Nanobody recognition of a PadR family regulator

The target is a PadR family transcriptional regulator from a Hydrogenedentes bacterium.

Target sequence: MNDPDTFNIDNWSTQLRKGLVEFCILNMLSQQELYGYDLVKRLTAQPGLAIADGSVYPLLSRMRKVGLVVTRLEESPNGPARKYYALTPEGRRCWAMMNAHWDELARGIESLRGNGTQPGAGP

Starting nanobody, numbered sequentially along the chain: QVQLQESGGGLVQAGGSLRLSCAASGRFFGKDIIGWFRQAPGKEREFVATVSKSGTTIVYADFVKGRFTLSRDNAKNMVYLQMNSLKPEDTAVYYCGATFFGFNAEHSDFYAYWGQGTQVTVSS

All structures and outcomes here are a computational model's predictions, not laboratory measurements.

1. Changing Phe103 to Asn and Asp109 to Tyr, both in the binder's CDR3, is predicted to impair binding. Originally, Phe103 rests against target Gly54, while Asp109 forms backbone hydrogen bonds with target Gly36 and Tyr37, touches Lys83 and hydrogen-bonds to Tyr85. The variant cannot be placed reliably. Tyrosine may be too bulky for the aspartate's niche, but either change could be responsible.

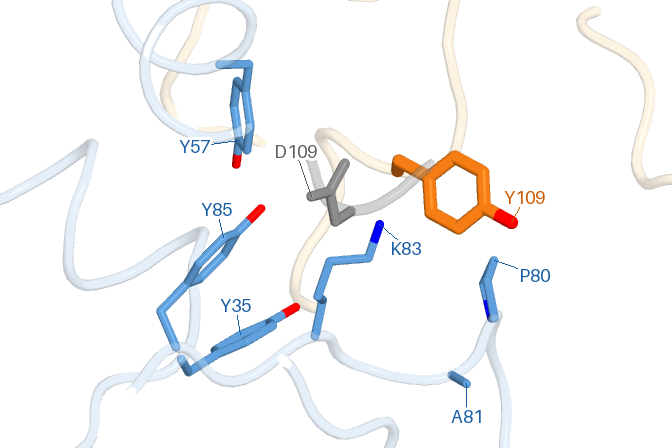
Asp109 to Tyr near target Tyr35, Lys83 and Tyr85, with the old side chain gray, the new one orange and target residues blue. The close-ups each come from a single predicted structure, whose polar contacts are dashed; the description keeps to bonds found in a majority of the models.

2. With Thr57 to Lys in CDR2 and Phe100 to Pro in CDR3, the variant ranks far higher than the start and becomes the running best. Binder position 57 makes no lasting contact in either form. Phe100 only grazes target Tyr37, whereas proline sits against it and may also stiffen the loop. This plausibly outweighs contacts lost with target Arg82 and Tyr85, although the lysine could contribute.

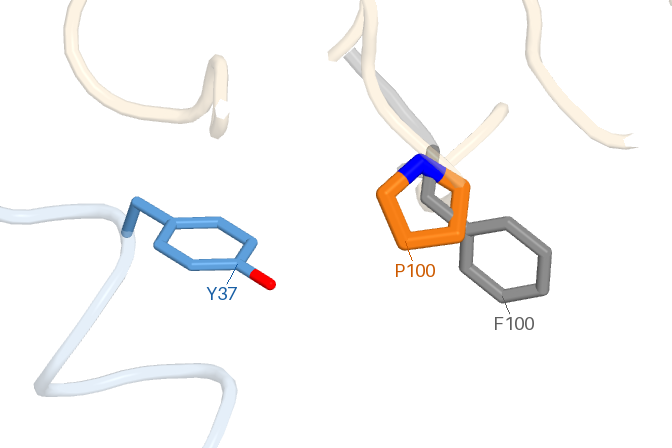
Phe100 to Pro beside target Tyr37.

3. Phe28 to Ser in CDR1, Ile58 to Thr in CDR2, and Phe103 to Ser and His107 to Glu in CDR3 leave the ranking about level and are not kept. Neither of the first two positions steadily engages the target. Ser103 meets target Asp53 instead of Gly54, and Glu107 retains histidine's contact with target Tyr57 while adding a hydrogen bond. The ring at 103 appears dispensable.

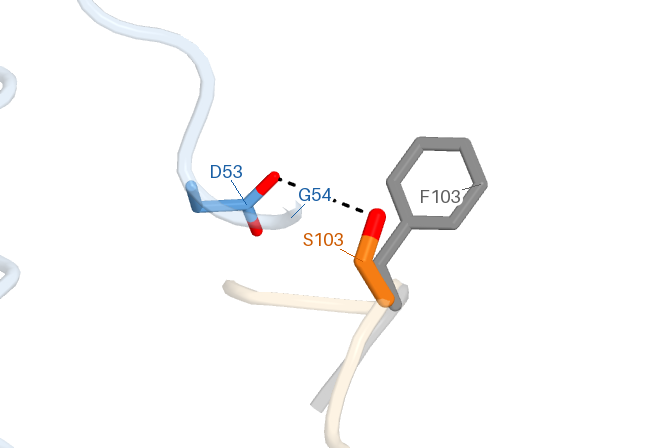
Phe103 to Ser beside target Asp53 and Gly54.

4. The CDR3 changes Asn104 to Leu and Ala112 to Gln make binding far less likely, by the model. In the running best, Asn104 hydrogen-bonds to the backbone of target Asp53, and Ala112 touches target Tyr37. A leucine side chain cannot supply that bond, a possible cost here, but no dependable pose emerges to show what happens.

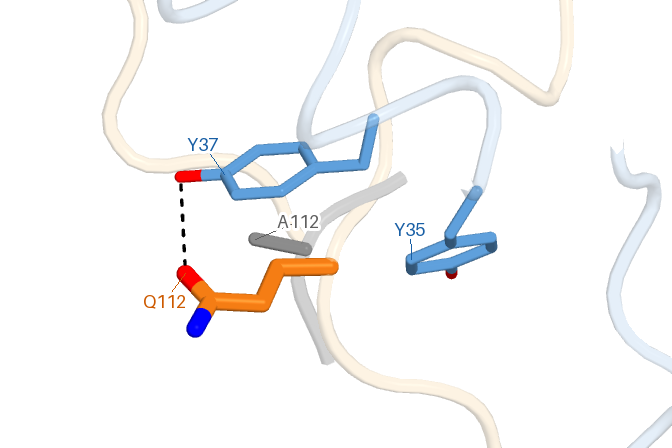
Ala112 to Gln near target Tyr35 and Tyr37.

5. A variant with Phe101 to Tyr and Asn104 to Leu, both in CDR3, ranks far lower. Phe101 normally lies among target Tyr37, Val40, Lys41 and Asp53, all in helices. The changes add a hydroxyl there and remove the amide at 104, and the binder's placement becomes uncertain. The leucine shared with variant 4 may be poorly accommodated in this version of the loop.

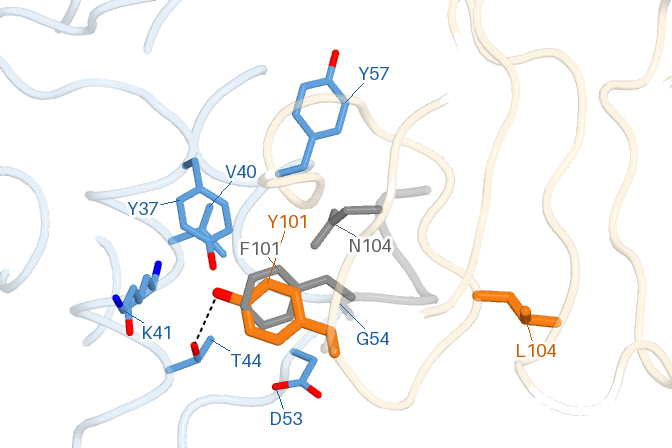
Phe101 to Tyr and Asn104 to Leu near target Tyr37, Val40, Lys41 and Asp53.

6. Combining Asn104 to Leu, His107 to Ile, Tyr111 to Phe and Ala112 to Gln in CDR3 is predicted to improve binding, and all four are carried forward. Leu104 trades a hydrogen bond for packing against target Val40 and Asp53, and Gln112 adds a hydrogen bond to target Tyr37. Ile107 still meets target Tyr57, Phe111 keeps the backbone bond to target Tyr35, and binder Asp109 regains its packing against target Tyr85. Only the changes at 107 and 111 separate this from variant 4, so one or both apparently let the loop accommodate the other pair.

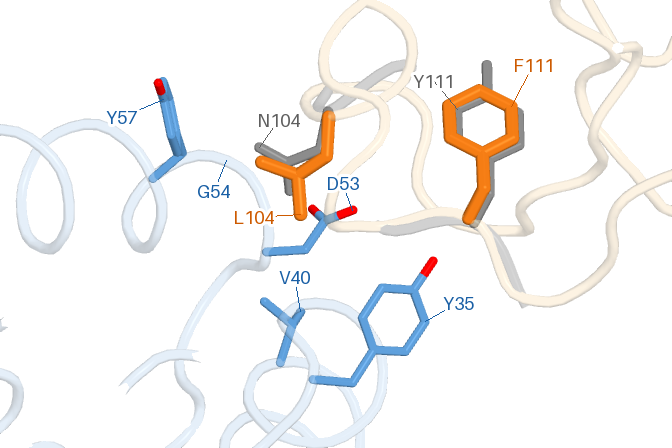
Asn104 to Leu and Tyr111 to Phe with target Tyr35, Val40 and Asp53.

7. With Phe101 to Tyr and Phe103 to Ala in CDR3, the design is predicted to bind better and becomes the running best. Tyr101 keeps the contacts with target Tyr37, Val40 and Asp53 but not Lys41. Ala103 merely brushes target Asp53 and Gly54, where phenylalanine leaned on the glycine. These contacts do not explain the gain, but Tyr101, also present in variant 5, is evidently acceptable in this setting.

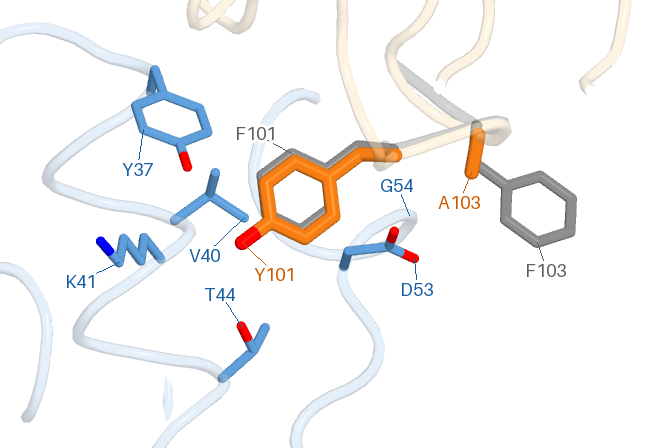
Phe101 to Tyr and Phe103 to Ala near target Tyr37, Val40, Asp53 and Gly54.

8. Leu104 to Ile, Phe110 to Leu, Phe111 to Met and Gln112 to Ala, all in CDR3, together rank far lower. In the running best, Phe110 nestles among target Gly36, Val40, Tyr57 and Leu60, a largely nonpolar patch that leucine may fill less well. Alanine also lacks the amide that Gln112 offers target Tyr37. With four changes and no trustworthy pose, the cause remains open.

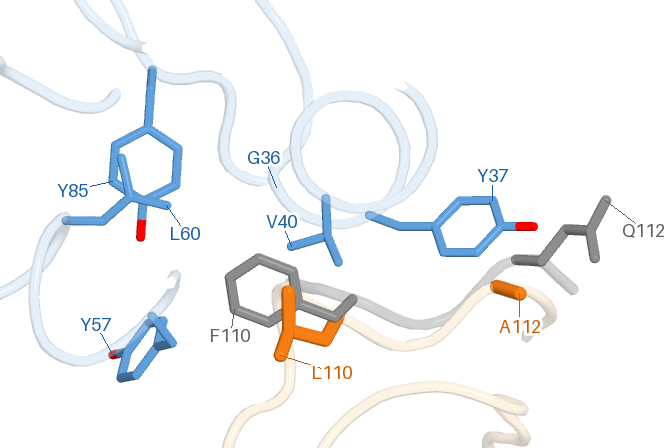
Phe110 to Leu and Gln112 to Ala among target Gly36, Tyr37, Val40, Tyr57 and Leu60.

9. Changing Tyr101 to Val, Ala103 to Ser, Ser108 to Leu and Asp109 to Tyr in CDR3 is predicted to impair binding severely. The model finds no convincing arrangement. The variant gives up the ring that covers target Tyr37 and Val40 and, like variant 1, the carboxylate near target Lys83 and Tyr85. Either loss could matter, as could the added bulk at 108.

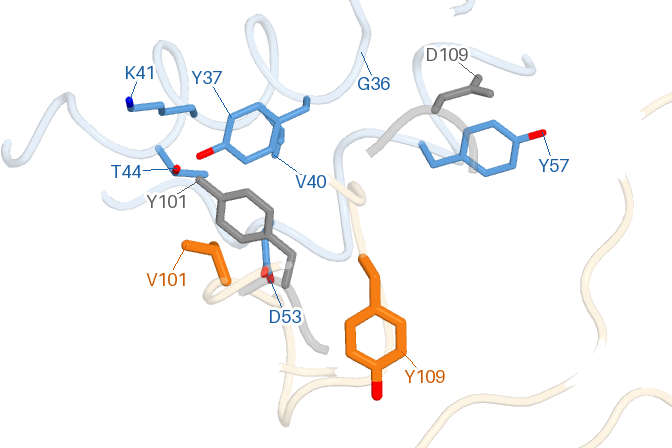
Asp109 to Tyr and Tyr101 to Val, overlaid on the earlier design's pose, with target Gly36, Tyr37, Val40 and Asp53.

10. Ser52 to Asp in CDR2 with Phe111 to Ile in CDR3 yields a design predicted to bind far worse. Position 52 has no stable target contact before or after, and Ile111 preserves the backbone bond to target Tyr35. Elsewhere, binder Pro100 leaves target Tyr37 and binder Leu104 leaves target Val40 and Asp53, while contacts form with target Lys41 and Tyr57. The loop seems to shift, though this variant alone cannot show which change moves it.

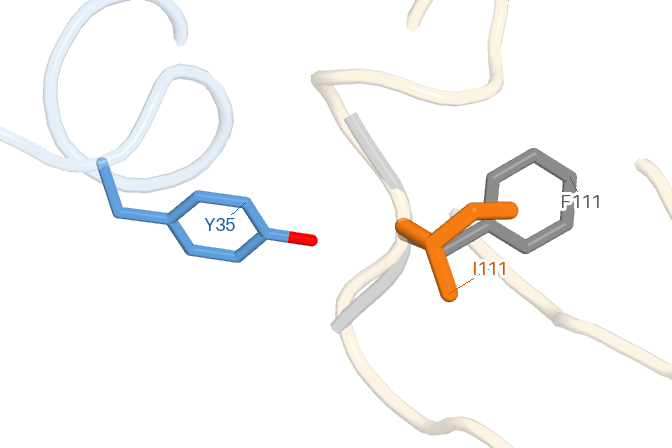
Phe111 to Ile beside target Tyr35.

11. After Leu104 to Arg and Ile107 to Phe in CDR3, the model considers binding much less likely. Arg104 abandons target Val40 and Asp53 for Tyr57, which position 107 still touches. Despite new contacts from binder Tyr101 and Gly102, Pro100 loses its packing, and Gln112 and framework Trp114 lose hydrogen bonds to target Tyr37 and Tyr35, respectively. Two larger side chains may crowd target Tyr57 and displace the loop.

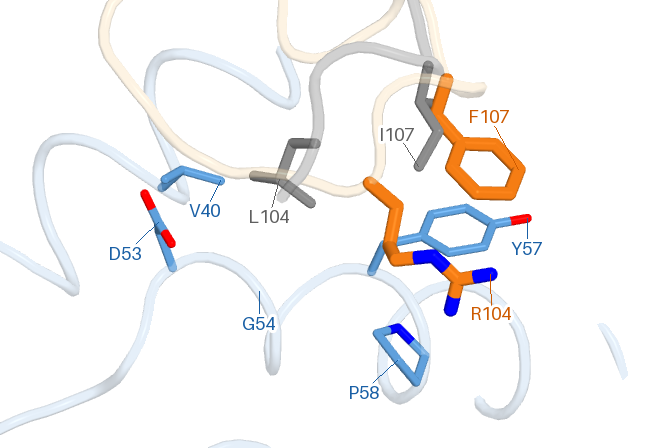
Leu104 to Arg and Ile107 to Phe near target Val40, Asp53 and Tyr57.

12. Phe29 to Leu in CDR1 and Phe111 to Ile in CDR3 leave predicted binding essentially unchanged, so the running best stands. Position 29 has no persistent contact either way, and the backbone bond from 111 to target Tyr35 survives, although framework contacts with target Asn78 and Gly79 lapse. Isoleucine thus seems tolerable at 111, which points to Asp52, alone or in combination, as the difficulty in variant 10.

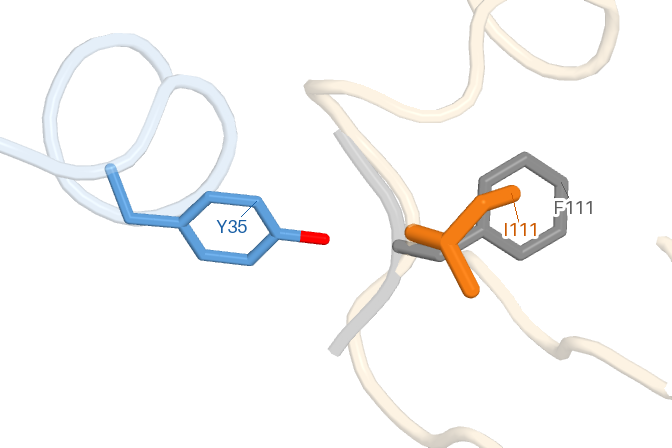
Phe111 to Ile next to target Tyr35.

13. Pairing Ser108 to Asp with Phe111 to Ile in CDR3 sends the ranking far lower. Both positions ordinarily bond to target Tyr35 through their backbones, but this variant has no reliable pose. Since variant 12 tolerates Ile111, the aspartate is the likelier cause, perhaps because it places another negative charge beside binder Asp109.

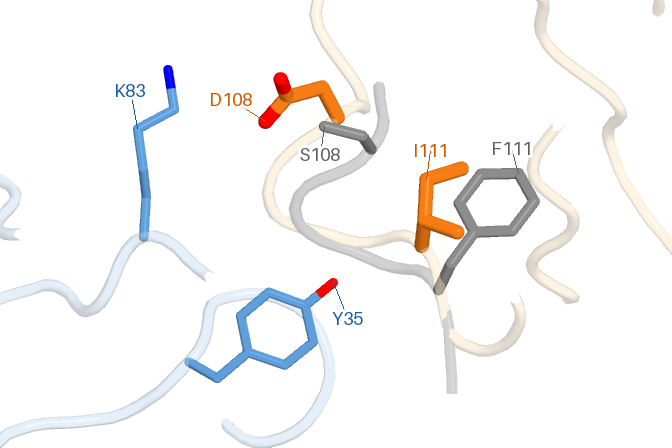
Phe111 to Ile and Ser108 to Asp with target Tyr35 and Lys83.

14. The CDR3 variant with Ile107 to Gln and Asp109 to Ser is predicted to bind much worse. Its position on the target is unresolved. Glutamine replaces a nonpolar partner of target Tyr57, while serine lacks aspartate's charge and reach toward target Lys83 and Tyr85. Variant 3 accepts a polar residue at 107, so suspicion falls more on Ser109, though neither change is isolated.

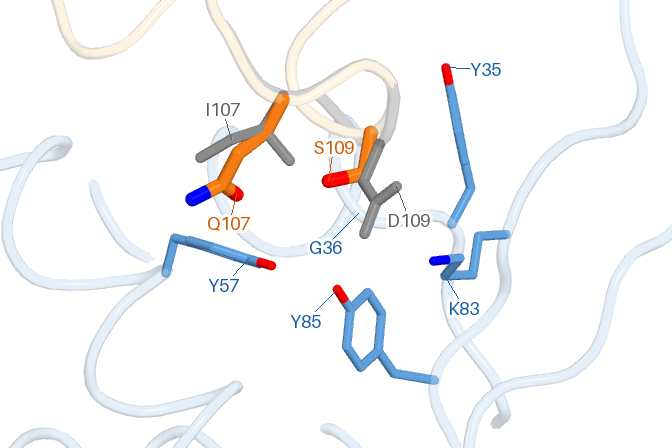
Asp109 to Ser and Ile107 to Gln, overlaid on the earlier design's pose, with target Tyr57, Lys83 and Tyr85.

15. Leu104 to Trp and Ser108 to Gly in CDR3 are predicted to impair binding greatly. Gly108 keeps the backbone bond to target Tyr35, but Trp104 lies against target Gly54, Tyr57 and Pro58 instead of Val40 and Asp53. Like arginine, tryptophan may be too large for leucine's place, and glycine may also loosen the loop.

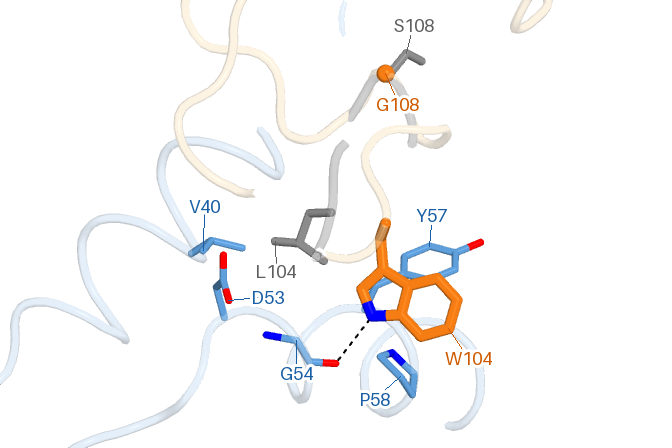
Leu104 to Trp and Ser108 to Gly with target Val40, Asp53, Gly54, Tyr57 and Pro58.

The best design overall is variant 7, which includes the changes from variants 2 and 6. It ranks far higher than the start, and its interface is predicted with confidence.

Final sequence: QVQLQESGGGLVQAGGSLRLSCAASGRFFGKDIIGWFRQAPGKEREFVATVSKSGTKIVYADFVKGRFTLSRDNAKNMVYLQMNSLKPEDTAVYYCGATPYGALAEISDFFQYWGQGTQVTVSS

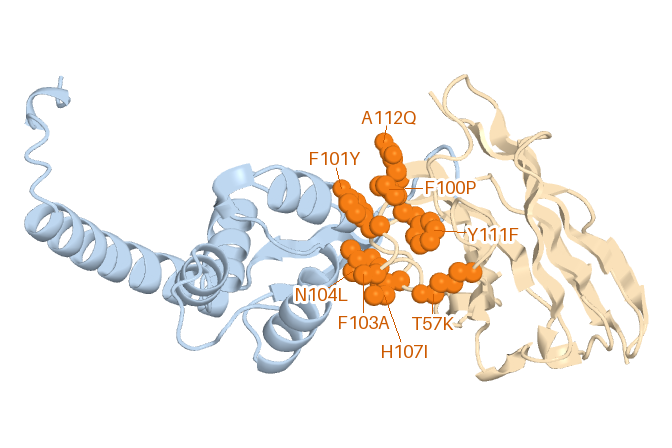
The final complex, with the target pale blue, the binder pale orange and side chains that differ from the start as orange spheres.

The predictions favor a binder whose CDR3 lays mostly nonpolar side chains against the target's helices: proline at 100 against target Tyr37, an aromatic ring at 101 and leucine at 104 over target Val40 and Asp53, isoleucine at 107 against target Tyr57, and phenylalanine at 110 reaching target Leu60. Position 103 can be small. These preferences are interdependent, since Leu104 and Gln112 rank well only once 107 and 111 have also changed.

Hydrogen bonds complete the modelled fit. Binder Asp109 engages target Tyr37 and Tyr85, binder Gln112 meets target Tyr37, and the backbones at 108 and 111 hold target Tyr35. Framework Arg45, Tyr95, Trp114 and Gln116 line the target loop from Asn78 to Ala81.

Although the evidence comes from combined changes, the predictions favor keeping Asp109 and Phe110, and avoiding arginine or tryptophan at 104, aspartate at 52, and aspartate, leucine or glycine in place of Ser108.